A binder for this site has to cover greasy and charged surface at once. The target, a HicB-like antitoxin domain from Lactobacillaceae, presents a helix in which aromatic and aliphatic side chains sit among aspartates, beside a strand with exposed backbone groups. Covering the nonpolar parts risks taking water away from the polar ones without offering them a new partner.

Target sequence: MGNIRIYPVIITKNDNDTVPYFVEIPALDGYTQGTDIPDAITNARDYIGLVLMDKLDSKEPLPRSIFKTPKIKDAIVNLIDVDVDKYKKEHDMKKVKKTVMIPNYLNEKGNEAGLNFSELLTKAVEKAVKA

The starting binder has 76 residues and meets the target with two helices and the loop between them: DELEYLEKLAKKIKRNYKKFMKIIKKLIKRAKEYDDDENSEAAQKLKRLKRIQKQSYNALMRYIQSKLAKLKKKKQ

Computed backbone of the complex, before any changes:
């Protein structure tokens, strides 16, 4: 079970921009925009995820979830959930060292071809865990 | 009262923008190192979010500064 947080976001439309849906995220004093409502919600979820992931990494407390939404004229108020642990797992590109063994003939051929073994291992693991 | 509120809001938005841009620039750098390809799907998503956040910041600050200018003109 992850670190789930839920916050209200306030979506308003501004017809004069190329990204006309403006999003406010009061719990985080945050904002973003979107080209349509699904895009605005996606961008808001990403904003929340990035901010909460950084707070977790900095050992800052995560704001409590807020389940109530104000009624606001000419606005869509939506609750957005983020599993912070899942979000961090999907977006943490921190590198680690792994010591591995490969057959010597492949090491020699790989070095002759100028292969990046770390890059190849990364892509192979990505493919294997996707299935 | 309204003037003080808007000044505090502008400062808060500016601080949050700077913090967010620091985070997203760090993650863009990590994404480039991860794939060794600047145009990877992960890097492109983060660059898009960075552009949207900058657009949102500029729009919101223009709105707030316009209201501040009107309020300061009233006091003078």
């Amino acid at each position: 079970m992850g670190n789930i947080r839920i916050y209200p976001v306030i979506i308003t439309k501004n017809d004069n921009d190329t990204v006309p849906y403006f999003v406010e995220i009061p719990a985080l004093d945050g904002y973003t925009q979107g080209t349509d409502i699904p895009d605005a919600i996606t961008n808001a979820r990403d904003y929340i995820g990035l901010v909460l992931m950084d707070k977790l990494d900095s050992k800052e407390p995560l704001p409590r979830s807020i389940f109530k939404t104000p009624k606001i004229k000419d606005a869509i108020v939506n609750l957005i959930d983020v599993d912070v642990d899942k979000y961090k797992k999907e977006h943490d590109m921190k590198k680690v060292k792994k010591t591995v063994m490969i057959p010597n003939y492949l090491n020699e051929k790989g070095n002759e071809a100028g292969l990046n073994f770390s890059e190849l291992l990364t892509k192979a693991v990505e493919k294997a865990v996707k299935a | 009262d309204e003037l003080e509120y808007l000044e505090k809001l502008a400062k808060k938005i500016k601080r949050n923008y700077k913090k967010f841009m620091k985070i997203i620039k760090k993650l863009i750098k990590r994404a480039k190192e991860y794939d060794d390809d600047e145009n990877s799907e992960a890097a492109q998503k983060l660059k898009r979010l960075k552009r949207i956040q900058k657009q949102s910041y500029n729009a919101l600050m223009r709105y707030i500064q316009s209201k501040l200018a009107k309020l300061k003109k009233k006091k003078q």

All structures and outcomes here are model predictions, untested by experiment. Each design is made from the best one so far, called the parent, and is compared with it. Residues of the target are marked as such, and all others belong to the binder.

The binder bearing Q53→I is predicted to underperform its parent, the starting design. Q53, in helix 2, hydrogen-bonds to the backbone of target Y31 and rests against target Y47. Isoleucine cannot make that bond, but the edited binder has no reliable modelled pose, so the cause of the setback cannot be read from its contacts. Q53 stays.

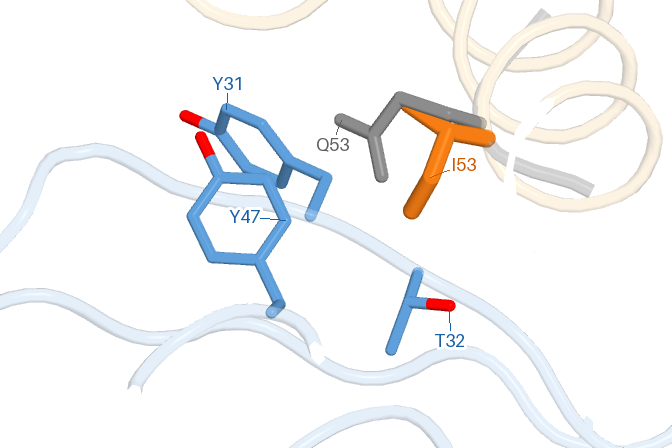
Q53→I beside target Y31, T32 and Y47, with the old side chain in gray, the new one in orange and target residues in blue. Each close-up shows one of several predicted models, with close polar atoms joined by dashes; a bond that most other predictions lack is treated as absent in the text.

The predicted effect of L60→Q on binding is an improvement. Further along helix 2, glutamine lies against target F22 and Y31, just as leucine does. Elsewhere, F20 reaches target V51 and Q53 reaches target T32. A polar tip may suit this spot while the rest of the side chain still covers the rings, though the unchanged partners leave that uncertain. This design becomes the parent.

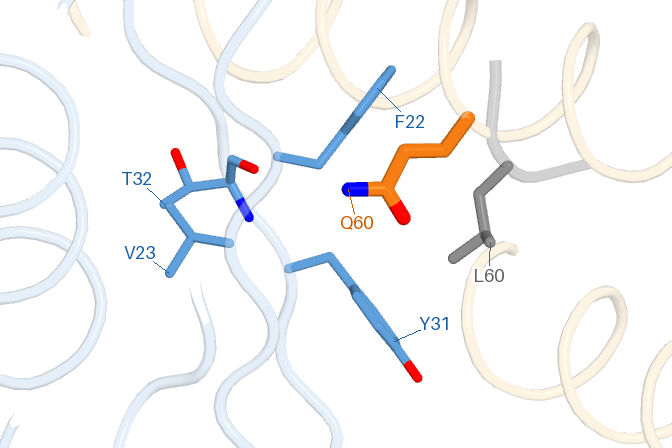
L60→Q with target F22, Y31 and T32.

Computed for L27→F: much tighter binding. In helix 1, L27 touches target L50 and M53. Phenylalanine gives up the first but spreads across target M53, D54, D57 and D92. Around it, I24 picks up target L50, and K26 and R30 form salt bridges to target D57. The larger ring plausibly fills the space better and settles its basic neighbours against the acidic patch. The edit is carried forward.

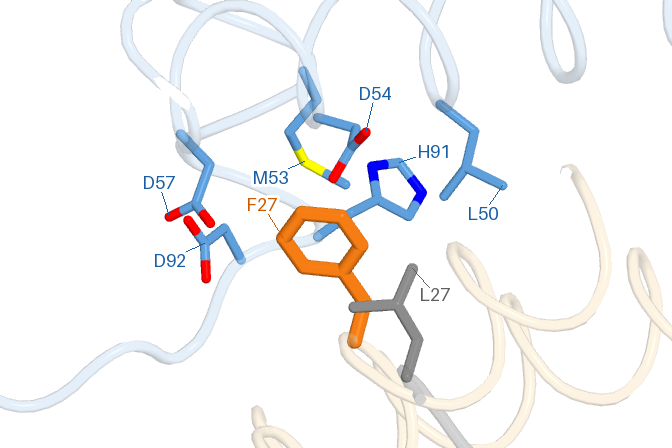
L27→F among target L50, M53, D54, D57 and D92.

With Y63→W, predicted affinity is neither gained nor lost. Y63, late in helix 2, touches target N16 in a loop. Tryptophan extends over target N14 and D15 too, hydrogen-bonding to the latter, while L49, Q53 and S56 lose some contact further back along the helix. The gains and losses may cancel, and the parent is kept.

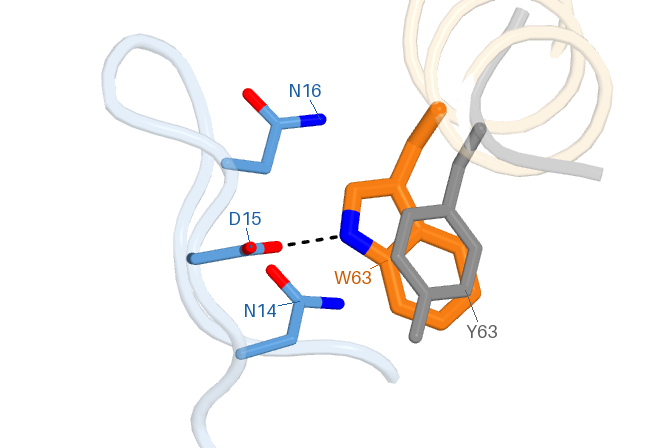
Y63→W next to target N14, D15 and N16.

The design carrying R30→E does worse than the parent in the prediction. R30, in helix 1, forms salt bridges with target D57 and D92, although it also lies near the positive target K94. Glutamate still touches that lysine, but loses the bridges and puts a negative charge close to target D92. Charge reversal beside an acidic patch is the likely cost, and the edit is dropped.

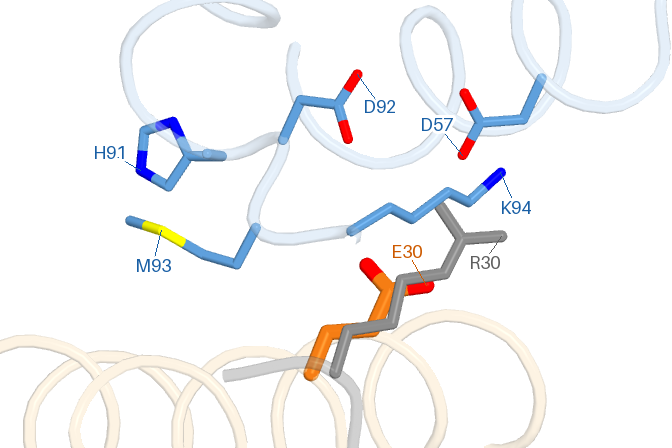
R30→E with target D57, D92 and K94.

The modelled effect of Q53→V is neutral. In this parent, Q53 hydrogen-bonds to target T32 and the backbone of target Y31, and touches target Y47. Valine makes no lasting contact, while the binder's N16 shifts its backbone partner from target D29 to Y31 and meets target Y47. The glutamine's bonds thus look dispensable here, so their loss alone is a poor explanation for the isoleucine result, which came from a different parent. Q53 is retained.

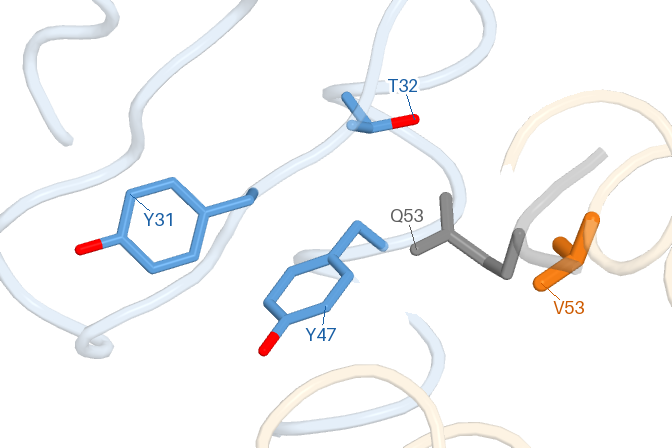
Q53→V near target Y31, T32 and Y47.

Computed for N16→T: essentially unaltered binding. The binder's N16, in helix 1, hydrogen-bonds to the backbone of target D29 and leans on that residue and target Y31. Threonine preserves the bond and the tyrosine contact, which probably makes it an even exchange. The parent stands.

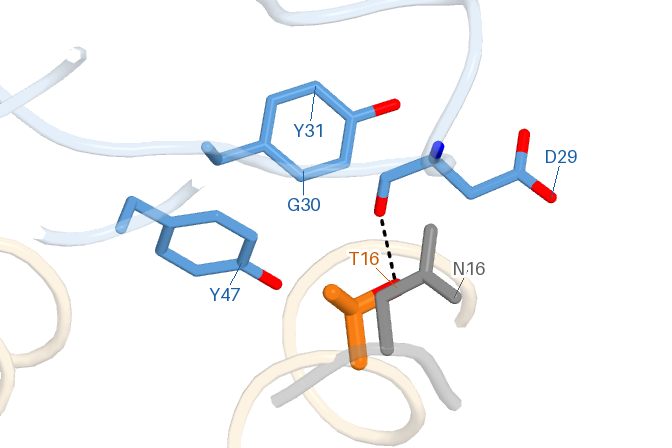
N16→T beside target D29, G30 and Y31.

As a result of I13→V, predicted affinity stays about where it is. Either side chain reaches from helix 1 to target Y31, so the extra carbon of isoleucine appears to add little. The edit is not adopted.

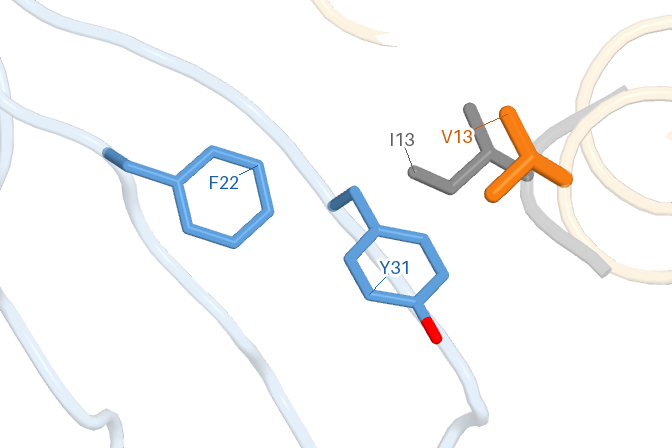
I13→V with target F22 and Y31.

The binder bearing N16→A/A42→I is predicted to outperform the parent. Alanine gives up the hydrogen bond to the target D29 backbone and sits against target G30 and Y31. In helix 2, isoleucine keeps the contact A42 has with target M93 and adds target H91. L9 and I13 now reach target F22, and K19 reaches target V51, while K12 loses its salt bridge to target D29. A closer fit at the strand and more nonpolar coverage at position 42 could each help, but neither edit is tested alone. Both pass into the new parent.

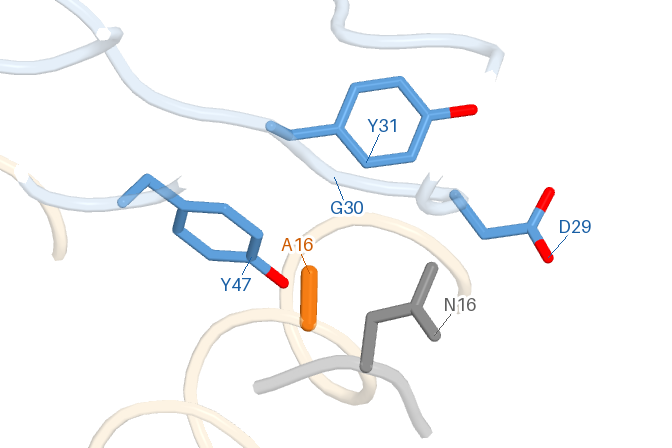
N16→A next to target D29, G30 and Y31.

Judged against that parent, the predicted effect of F20→L/F27→I is neutral. Both positions are in helix 1. Leucine covers target Y47 and L50 as F20 does. Isoleucine holds target M53 and D92 but lets go of target D54 and D57, and K26 loses its bridge to the latter. New hydrogen bonds from Q53 to target N43 and from S56 to target Q33 may compensate. Aromatic rings seem not to be strictly required in this combination, but the parent keeps them.

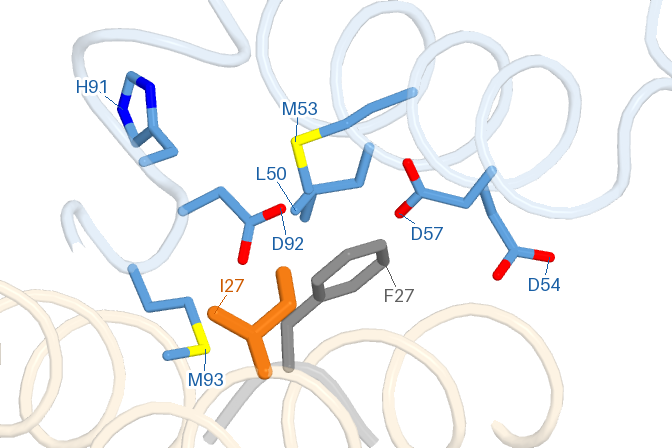
F27→I among target M53, D54, D57 and D92.

Computed for A59→G: no real change in binding. A59, in helix 2, touches target T18 in a loop, whereas glycine only grazes target N16. Removing the methyl group, and with it some helix propensity, has no evident cost, which suggests a peripheral contact. Alanine stays.

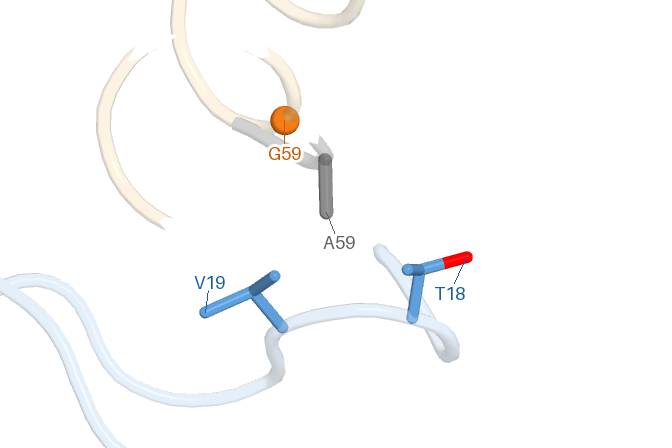
A59→G near target T18 and V19.

With K19→R/R30→E, the model shows affinity neither rising nor falling. In helix 1, position 19 trades its contact with target V51 for a hydrogen bond to the backbone of target D29. E30 forfeits the salt bridges to target D57 and D92, lying near the like charge of the former and against target K94. The pose shifts, pulling L9 and I13 off target F22 and bringing F20 to target V51 and F27 to target L50. That rearrangement may absorb a charge reversal that is unfavorable alone in an earlier parent. Neither edit is kept.

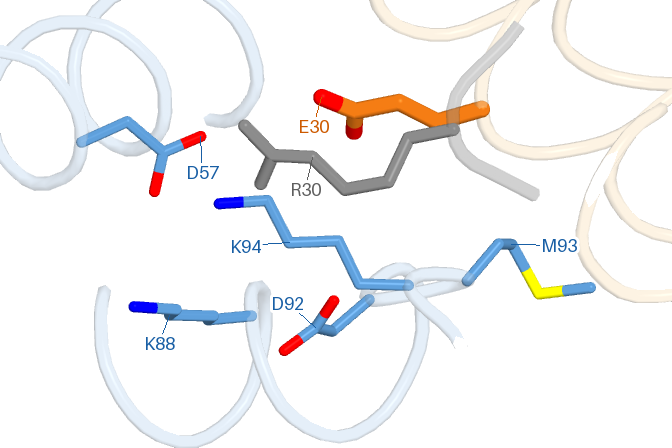
R30→E with target D57, K88, D92 and K94.

The design with L49→Q is predicted to fall below the parent. L49, in helix 2, lies against target D46. Glutamine keeps that contact and adds a hydrogen bond to target Y87, so the contacts do not account for the decline. One possibility is that a partly buried amide costs more in lost hydration than the bond repays. Leucine remains.

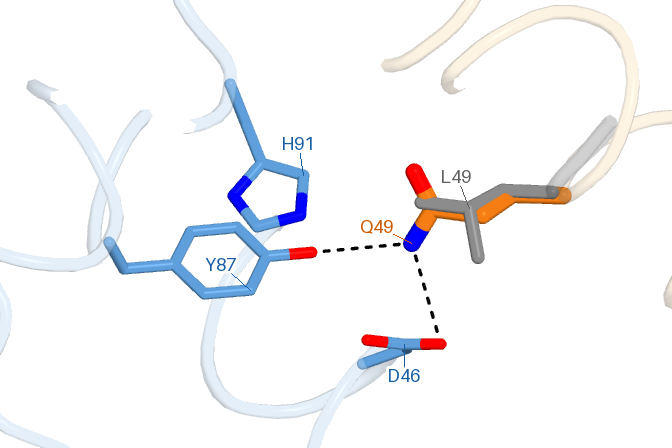
L49→Q beside target D46, Y87 and H91.

The expected effect of F27→R/Y63→R on binding is a reduction. R27 still touches target M53 and forms a salt bridge with target D57, but no longer covers target D54 or D92. R63 bridges to target D17 and retains target N14, leaving target D15 and N16. L9, K12 and I13 also lose contacts with target F22 or Y31. The new ion pairs apparently fail to replace the surface covered by the rings, though the loss cannot be assigned to either edit. The parent is unchanged.

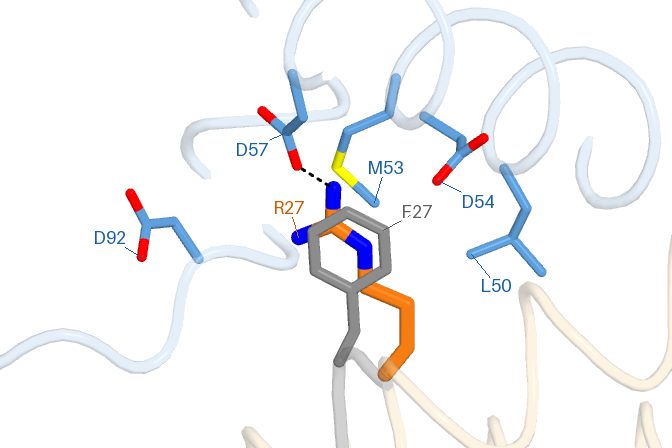
F27→R among target M53, D54, D57 and D92.

Computed for K26→L: binding much like the parent's. From helix 1, K26 forms salt bridges with target D54 and D57, while leucine finds no consistent partner. Exposed ion pairs compete with water and often yield little net energy, which may be the case here. The edit is set aside.

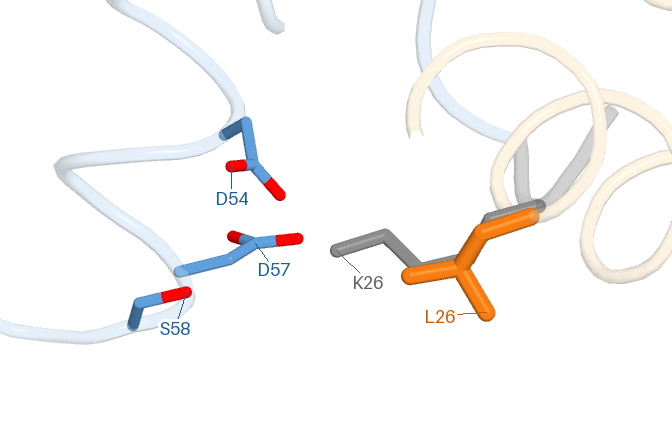
K26→L near target D54, D57 and S58.

K26→M brings neither a gain nor a loss in predicted affinity. Methionine has a long, flexible chain like lysine but no charge, and it merely brushes target D54 and D57. Together with the leucine result, this suggests that the charge at position 26 is optional. K26 stays.

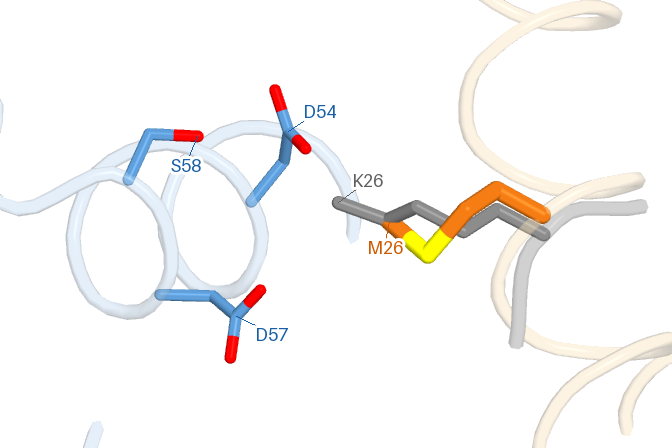
K26→M alongside target D54, D57 and S58.

The binder bearing K45→N performs like the parent in the model. K45, in helix 2, rests against target H91, and the shorter asparagine hydrogen-bonds to it instead. The two ways of meeting the histidine seem about equivalent, and the parent is retained.

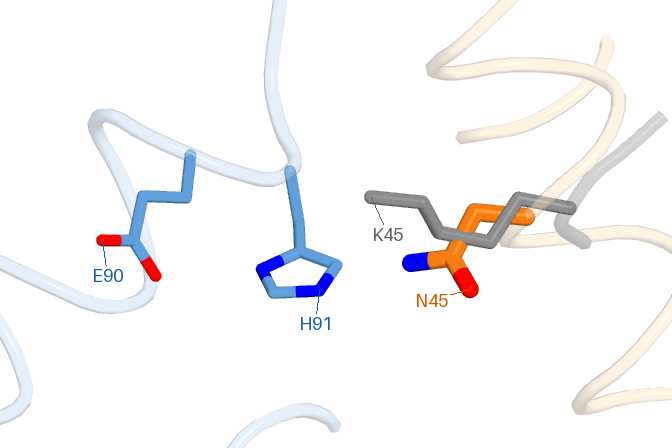
K45→N with target E90 and H91.

The predicted effect of K19→R on its own is neutral. Arginine preserves the lysine's contact with target V51 and adds a hydrogen bond to the backbone of target L28, but it approaches the positive target K55, and Y34 in the binder's loop loses hold of target K95. These changes may offset one another, and the edit is not taken up.

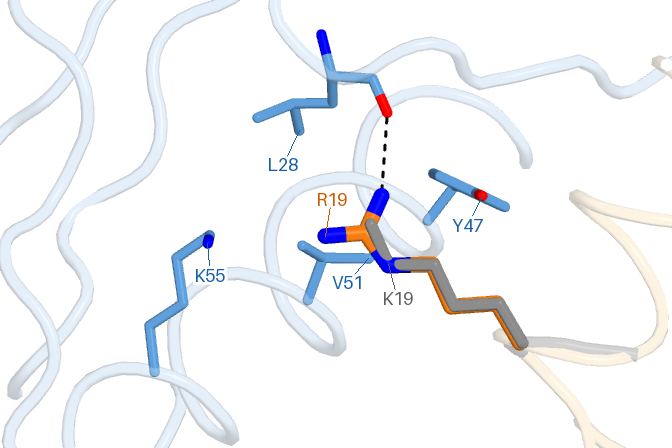
K19→R next to target L28, V51 and K55.

Computed for L46→M: about the same binding as the parent. L46, in helix 2, touches target H91, and methionine also reaches target L50. K45 gains a salt bridge to target D46, while L9 and I13 leave target F22. Contact appears to be redistributed without net benefit, so leucine is kept.

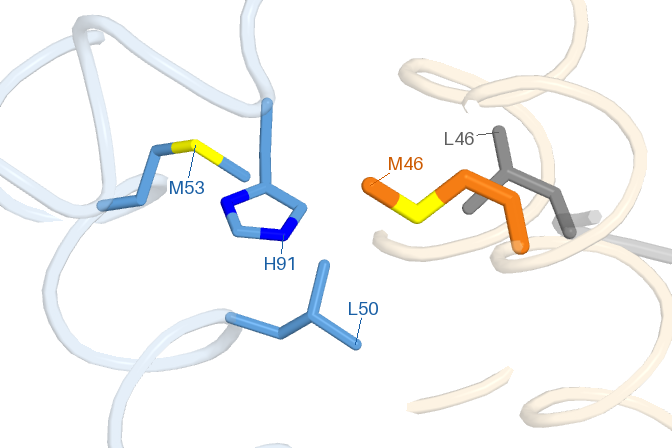
L46→M among target L50, M53 and H91.

The best design overall carries N16→A/L27→F/A42→I/L60→Q. It is predicted to bind far better than the starting binder, and its interface is modelled with confidence.

Final sequence: DELEYLEKLAKKIKRAYKKFMKIIKKFIKRAKEYDDDENSEIAQKLKRLKRIQKQSYNAQMRYIQSKLAKLKKKKQ

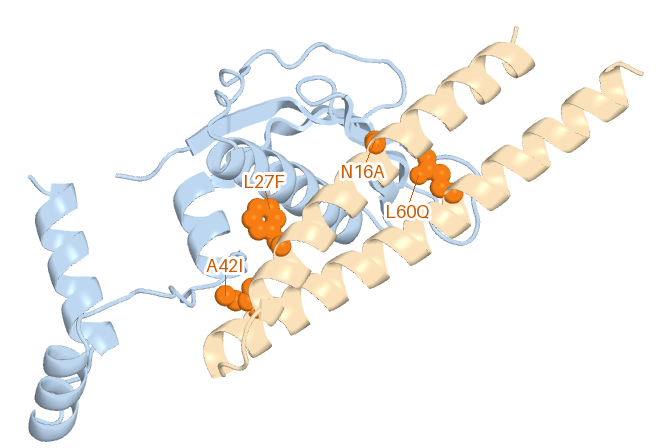
The final complex, with the target in pale blue, the binder in pale orange and the side chains that differ from the start as orange spheres.

Against this target, the predictions favor a nonpolar face on helix 1, bordered by positive charge. F20, I23 and I24 cover the area around target L50, and position 27 spans target M53 and the nearby aspartates. Phenylalanine there gives the largest predicted gain, although isoleucine is tolerated together with L20. Arginine is preferred at position 30, facing target D57 and D92, whereas the charge at position 26 can be spared.

Around target F22 and Y31, the predictions favor a modest aliphatic side chain at position 13 and glutamine over leucine at position 60. A small A16 against the target strand is favored as a pair with a bulkier I42 against target H91 and M93. Position 49 does better with leucine than with glutamine, and positions 19, 45, 46 and 59 accept the alternatives tried.

The edits to avoid, on these predictions, are glutamate alone at position 30, glutamine at 49, arginines replacing the rings at 27 and 63 together and, less certainly, isoleucine at 53. An added hydrogen bond or salt bridge is not in itself a sign of better predicted binding at this site, even where the target is acidic.